Recognition of a nucleotidyltransferase-domain protein by a three-helix minibinder

R80 is the most distinctive residue of this site: an arginine on a target loop, next to another arginine, R79, and close to the acid E78. Beside this charged loop runs a target helix offering Y71, A74 and L75, and farther along lie L67, E64, L63 and the Y59–I61 stretch. The target is a nucleotidyltransferase domain-containing protein from a Planctomycetota bacterium, and the binder is a minibinder of 91 residues. Every structure and every effect on binding described here comes from a prediction model, not from a laboratory test.

Target sequence: MQNISSVNELLNELKERLAATYGDRLDAVVLFGSEVRGDARADSDIDLLVVLRGPMDDYGIELERSLAAVYPVALRVERRVSVKLLGRRDYEQGDSPLVREVRRTGVAA
Starting binder sequence: MKKLKKKIEEKLEAIEDLSEKAQIYIELLEGFKENKKFRRIRKKLQKSLKKMQEVKDNPKDDEDTLKELREIIFKAIDLIDLAENLYDKNQ

Predicted starting complex, target first:
Amino acid sequence: MQNISSVNELLNELKERLAATYGDRLDAVVLFGSEVRGDARADSDIDLLVVLRGPMDDYGIELERSLAAVYPVALRVERRVSVKLLGRRDYEQGDSPLVREVRRTGVAA
Amino acid sequence: MKKLKKKIEEKLEAIEDLSEKAQIYIELLEGFKENKKFRRIRKKLQKSLKKMQEVKDNPKDDEDTLKELREIIFKAIDLIDLAENLYDKNQ
């Protein structure tokens, strides 16, 4: 039984699945929050930012696509992957609390 | 053994809480049933609630049940969060 891959292995697997889902639309996959800071509890969520290129027709539909891609990993490691979804422009130009936290703590694949 | 049974009991408690939240958003989203996005999410919430209600009925104390509960919980949390976001943005 493998409970958790290393941070880099986990992030790479998540990126591989998201890349299969989005192809060229996938701009970035960023792990952030407690997992990167090293103060994550054993059962805390894994915080993941998914950044997409181009226009986003429906936020909810795209979020569900991202979640479907990460569920197999989440179930294997027995931790929820909490996905946040942004367009590239919003990530590069935004100043929301989410964007500030990701810039402060994030590790990109 | 007892550790597995305790984990299942903890997941069932979480499911009880999530069932209450799901029911709340099912009711709140009823007011927006002419909007396709709201109808779709509300229908998924109803499906999630039904699954949560079914799994509470006579659960087995085994690893397969624990995996099923975990999957139901992850999906319910994500769906409730999406419903909350959708509802809040349209107030």

The starting binder meets the target with helices 2 and 3. On helix 2, R40 and K44 form salt bridges with the target's E64, and K37 lies against D58. On helix 3, F74 nestles among A74, L75, E78, R79 and R80, while D78 reaches L67, Y71 and R80. R70 pairs with E78, E71 touches L75, K75 covers Y71, I77 and D81 meet R80, and L82 rests on G60 and E64. Each trial below starts from the incumbent, the best design so far.

Trial 1 tests R40→Y + R70→E + I77→L in the binder, which is predicted to weaken binding to the target severely; the incumbent stays. R40 and R70 had paired with the target's E64 and E78, and I77 had touched R80. The model finds no dependable placement for the variant. A plausible reason is charge, since tyrosine cannot pair with E64 and glutamate would face another acid at E78, but the three mutations cannot be separated.

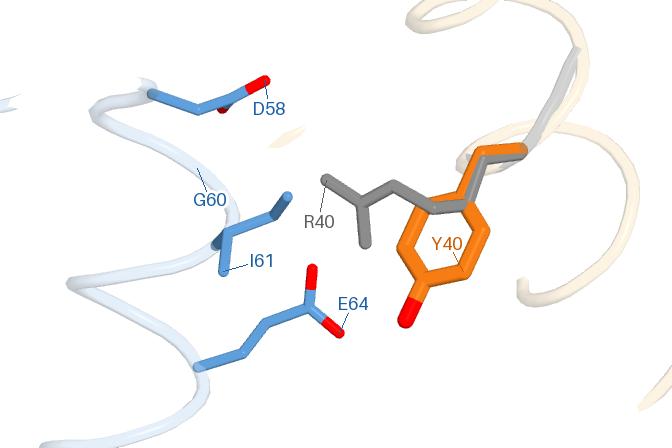
R40→Y laid onto the earlier design's pose, with the old side chain gray, the new one orange and the target's D58, G60, I61 and E64 blue. In every panel, a dashed line is a polar contact in that particular model; the description keeps to bonds found in a majority of the models.

In trial 2, the K75→F + D78→E + D81→Q mutation is predicted to compromise affinity for the target badly, and the incumbent stays. K75 had covered the target's Y71; D78 had touched L67, hydrogen-bonded to Y71 and paired with R80; D81 had also paired with R80. No trustworthy pose replaces these contacts. Glutamine gives up a charge facing R80, but the trial cannot say which change matters most.

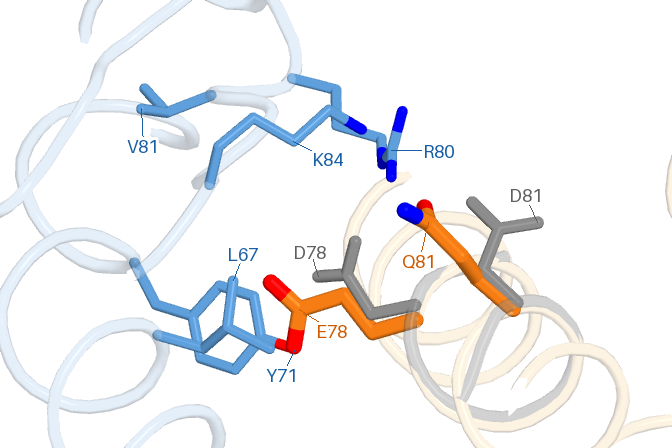
D78→E and D81→Q laid onto the earlier design's pose, with the target's L67, Y71, R80, V81 and K84.

In trial 3, one would expect the R70→M variant, compared with the incumbent, to bind the target more tightly, so M70 is carried forward. R70 had both packed against the target's E78 and paired with it; M70 keeps the packing and gives up the salt bridge. Perhaps an uncharged side chain is easier to bury here than an arginine, though the contacts alone do not show a gain.

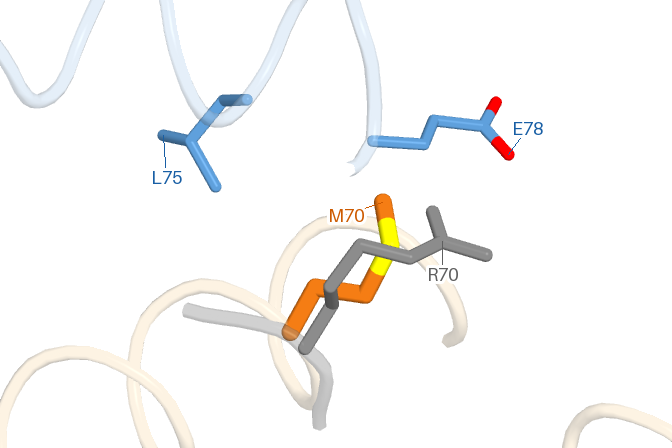
R70→M beside the target's L75 and E78.

Trial 4 tests K44→R in the binder, which is predicted to weaken binding to the target; the incumbent stays. The arginine on helix 2 still packs against the target's E64 and still pairs with it, just as the lysine did. The contacts therefore leave the result unexplained.

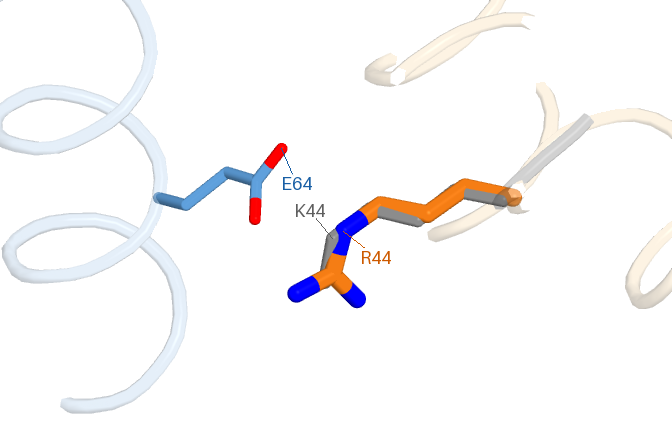
K44→R beside the target's E64.

In trial 5, the K67→Q mutation is predicted to spare affinity for the target, leaving it about the same, and the incumbent is kept. K67, near the start of helix 3, only grazed the target's L75. Q67 grazes L75 and E78 in turn, while the binder's own E63 now sits near E78, acid against acid. With such light contact on either side of the change, a small effect is unsurprising.

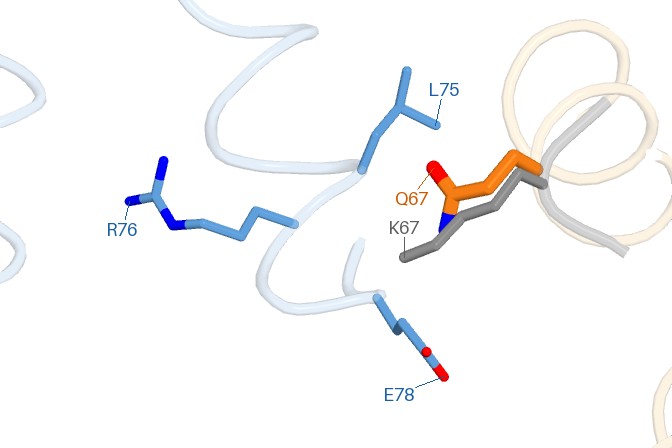
K67→Q beside the target's L75, R76 and E78.

In trial 6, one would expect the K75→Y variant, compared with the incumbent, to bind the target more weakly, so it is set aside. K75 had lain against the target's Y71. Y75 does so too, its backbone hydrogen-bonds to Y71, and the neighboring F74 also reaches Y71. More contact accompanies a poorer prediction, and the contacts do not explain why.

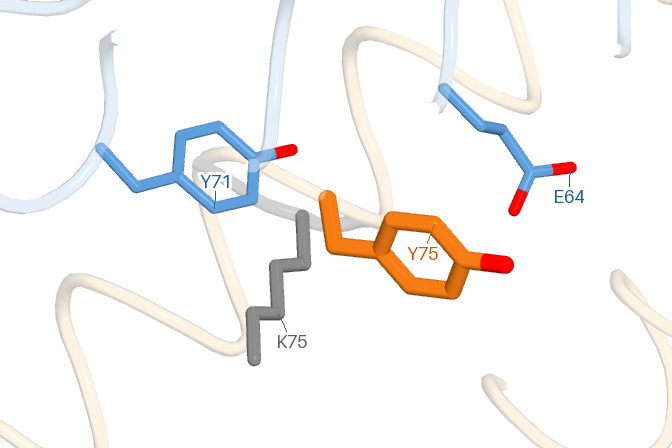
K75→Y beside the target's E64 and Y71.

Trial 7 tests K67→Y + E71→Y + F74→Q + K75→L in the binder, which is predicted to weaken binding to the target severely; the incumbent stays. F74 had filled the space between the target's A74, L75, R79 and R80, with E71 on L75 and K75 on Y71. The model no longer settles on a reliable arrangement. Swapping an aromatic ring for a polar amide in this partly greasy setting is a likely contributor, but not an isolated one.

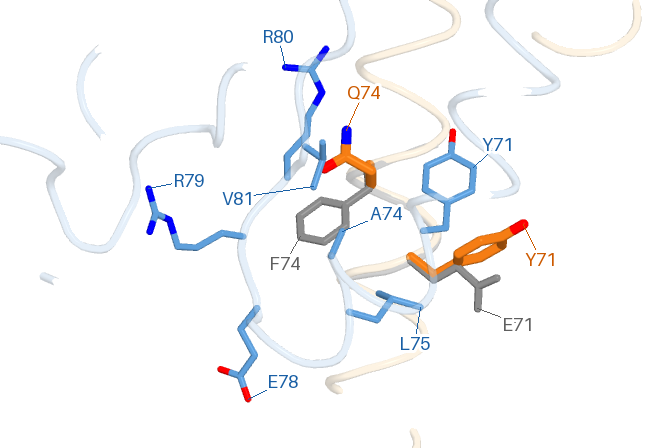
F74→Q and E71→Y laid onto the earlier design's pose, with the target's Y71, A74, L75, E78, R79, R80 and V81.

In trial 8, the L28→K + K67→Q + N85→Y mutation is predicted to boost affinity for the target, and all three changes enter the incumbent. L28, on helix 1, has no steady target contact before or after. Q67 still only skims L75 and E78, and made little difference alone in trial 5. N85, near the end of helix 3, had touched nothing steadily, whereas Y85 packs against the target's Y59, and L82 now reaches Y59 as well. Two aromatic residues meeting may account for the predicted gain, though Y85 was not tested alone.

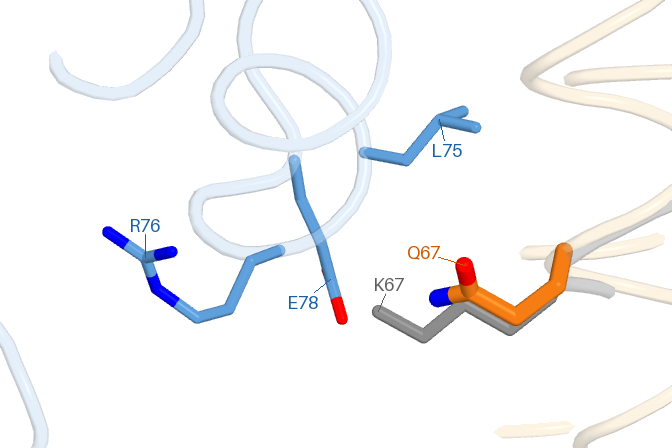
K67→Q beside the target's L75, R76 and E78.

In trial 9, one would expect the K37→Q variant, compared with the incumbent, to bind the target about as tightly; the incumbent is kept. K37 had packed against the target's D58. Q37 instead hydrogen-bonds to the backbone of G60, while R40 gains a salt bridge with D58 and touches I61. One set of polar contacts seems to stand in for another.

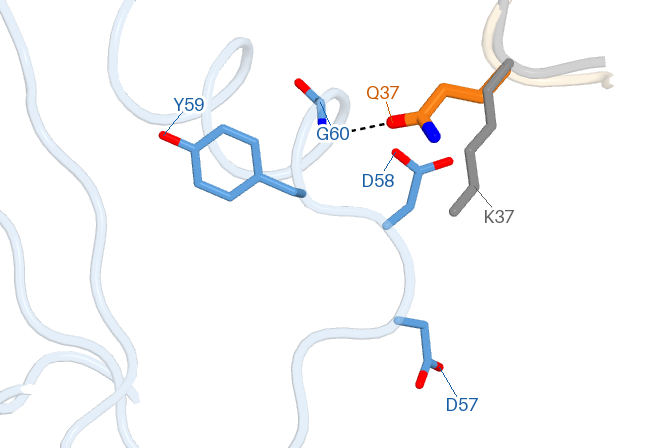
K37→Q beside the target's D57, D58, Y59 and G60.

Trial 10 tests D81→E in the binder, which is predicted to leave binding to the target much as it is; the incumbent stays. Both acids pair with the target's R80. Since the charge is unchanged and the partner is the same, a similar result is reasonable.

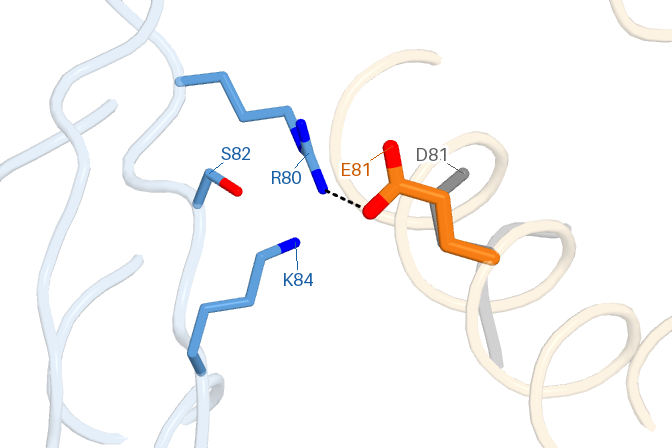
D81→E beside the target's R80, S82 and K84.

In trial 11, the R40→Y + F74→S + K75→R + Y85→W mutation is predicted to compromise affinity for the target badly, and the incumbent stays. It alters the salt bridge to E64, the packing on A74, L75, R79 and R80, and the contacts with Y71 and Y59, all at once. No convincing pose emerges. Serine is far too small to replace a phenylalanine ring, which may be part of the cause.

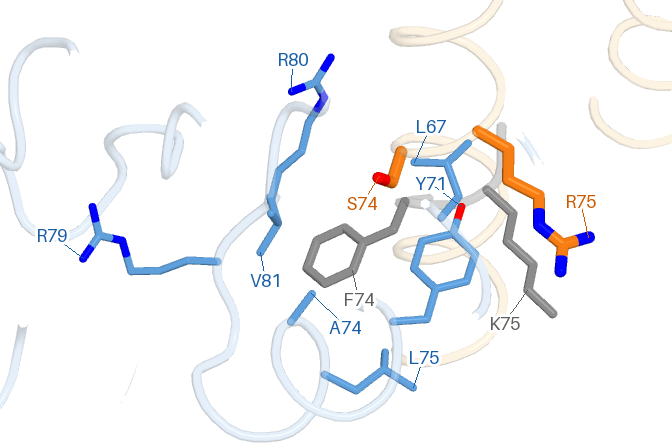
F74→S and K75→R with the target's L67, Y71, A74, L75, R79, R80 and V81.

In trial 12, one would expect the K44→M + Q67→M + L82→N variant, compared with the incumbent, to bind the target more weakly, so it is not adopted. M44 trades the salt bridge with E64 for packing on G60 and E64, and M67 now packs on L75. N82 hydrogen-bonds to Y59 and to the backbone of V83, and still packs on Y59 and L63. K37 loses D58. With many contacts gained, the interface does not explain the predicted decline.

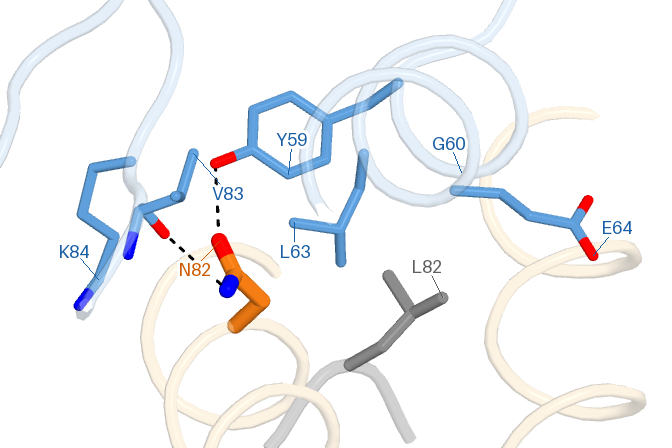
L82→N beside the target's Y59, G60, L63, E64, V83 and K84.

Trial 13 tests R40→N in the binder, which is predicted to weaken binding to the target; the incumbent stays. R40 had formed a salt bridge with the target's E64, but N40 makes no steady contact, and K37 also comes away from D58. Asparagine is shorter and carries no charge to offer E64, which probably explains the predicted loss.

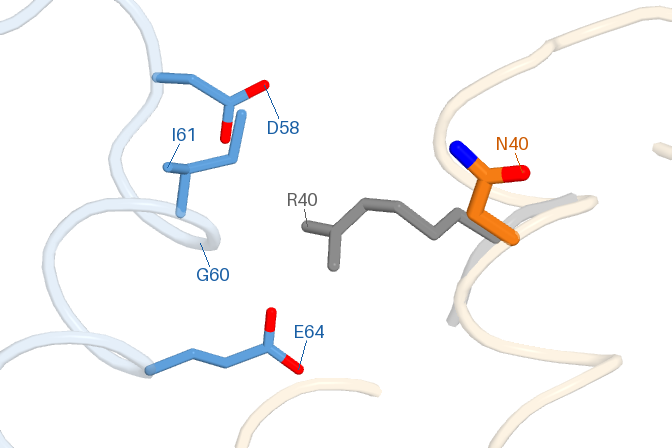
R40→N beside the target's D58, G60, I61 and E64.

In trial 14, the K44→N + F74→M + K75→S mutation is predicted to compromise affinity for the target badly, and the incumbent stays. The incumbent's K44 pairs with E64, F74 fills the pocket around A74 and L75, and K75 covers Y71; the variant has no pose the model can vouch for. Methionine is greasy but lacks an aromatic ring, which might matter at position 74, though the three changes came together.

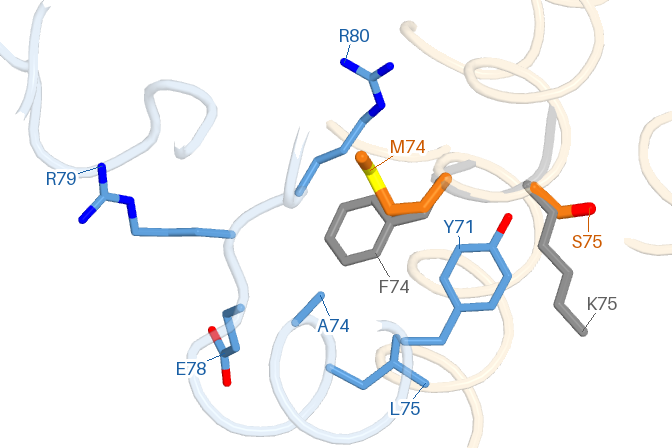
F74→M and K75→S laid onto the earlier design's pose, with the target's Y71, A74, L75, E78, R79 and R80.

In trial 15, one would expect the Y25→I + I26→K + K50→E + E71→L variant, compared with the incumbent, to bind the target more tightly, and all four changes are carried forward. Positions 25, 26 and 50 have no steady target contact before or after. E71 had packed on the target's L75; L71 packs on both L75 and Y71, M70 now reaches L75, and F74 reaches Y71. K37 loses its contact with D58, and K44 its salt bridge with E64. A greasy side chain suits L75 better than an acid does, so L71 is a likely contributor, though not a proven one.

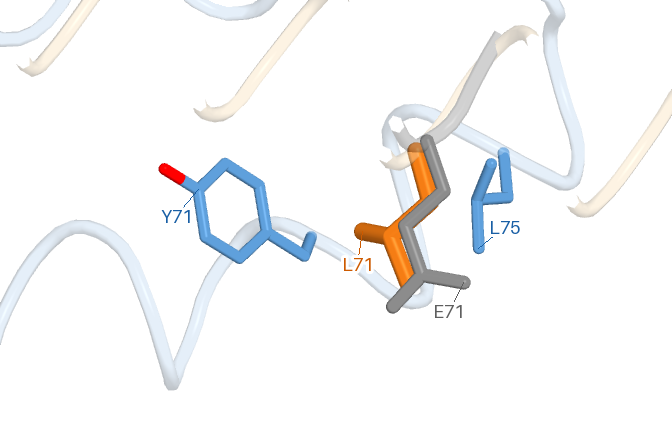
E71→L beside the target's Y71 and L75.

Trial 16 tests I77→A + D78→E + D81→N + Y85→F in the binder, which is predicted to weaken binding to the target severely; the incumbent stays. The incumbent's I77, D78 and D81 all meet R80, D78 also engages L67 and Y71, and Y85 packs on Y59. No firm pose survives. D78→E also appeared in trial 2's failure, which makes it a suspect, but both times it had company.

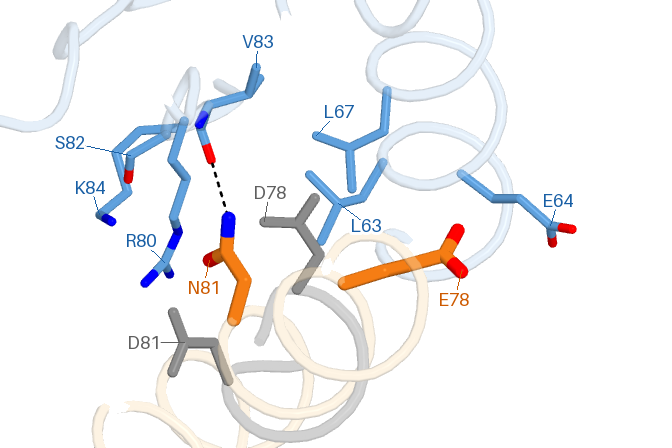
D78→E and D81→N with the target's L63, E64, L67, R80, S82, V83 and K84.

In trial 17, the F74→I mutation is predicted to compromise affinity for the target badly, and the incumbent stays. F74 had touched Y71, A74, L75, R79 and R80; I74 keeps only Y71. This time the change stands alone, so the predicted loss belongs to position 74. Isoleucine is greasy but smaller and not aromatic, and it apparently cannot fill the same space.

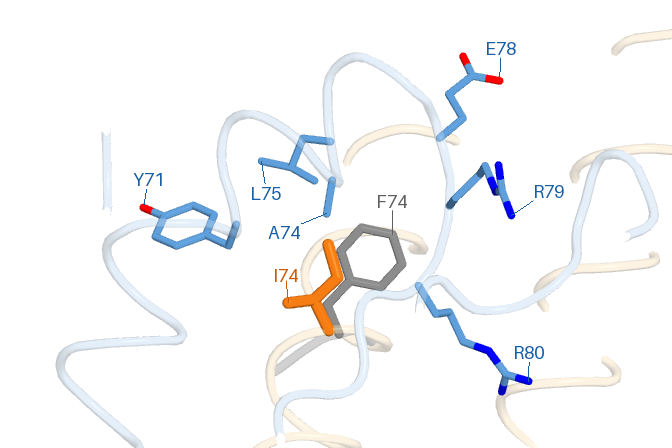
F74→I beside the target's Y71, A74, L75, E78, R79 and R80.

In trial 18, one would expect the D81→A variant, compared with the incumbent, to bind the target about as tightly; the incumbent is kept. The salt bridge between D81 and the target's R80 disappears, and A81 makes no steady contact. That charge pair seems to add little, perhaps because D78 also pairs with R80.

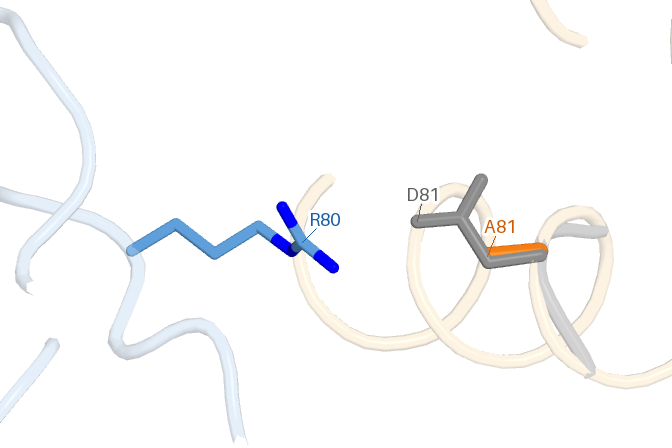
D81→A beside the target's R80.

The best design is therefore the one adopted in trial 15, which combines R70→M, L28→K, K67→Q, N85→Y, Y25→I, I26→K, K50→E and E71→L. It is predicted to bind far better than the starting binder.

Final binder sequence: MKKLKKKIEEKLEAIEDLSEKAQIIKEKLEGFKENKKFRRIRKKLQKSLEKMQEVKDNPKDDEDTLQELMLIIFKAIDLIDLAEYLYDKNQ

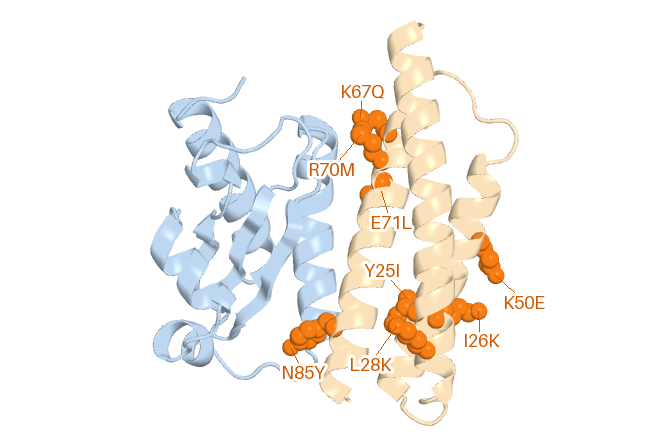
The whole final complex, with the target pale blue, the binder pale orange and the side chains that differ from the start shown as orange spheres.

For this target, the predictions favor a binder whose third helix carries a phenylalanine at position 74, set among Y71, A74, L75, R79 and R80. Isoleucine alone is predicted to cost a great deal there, and glutamine, serine and methionine each appear in combinations that fare very badly. Around it, the predictions favor methionine at 70, and probably leucine at 71 against L75 and Y71 and tyrosine at 85 against Y59, although those last two arrived with other changes. On helix 2, position 40 wants a positive charge facing E64. Lysine is the most favored residue tried at 44 and at 75, for reasons the contacts do not reveal. D78, which engages L67, Y71 and R80, is best left alone, though its replacement was never isolated. Positions 37, 67 and 81 look tolerant: single changes there are predicted to alter little, even when the salt bridge from 81 to R80 is lost. What to avoid is replacing the ring at 74, removing the charge at 40, and assuming that more contacts or more salt bridges must improve the prediction.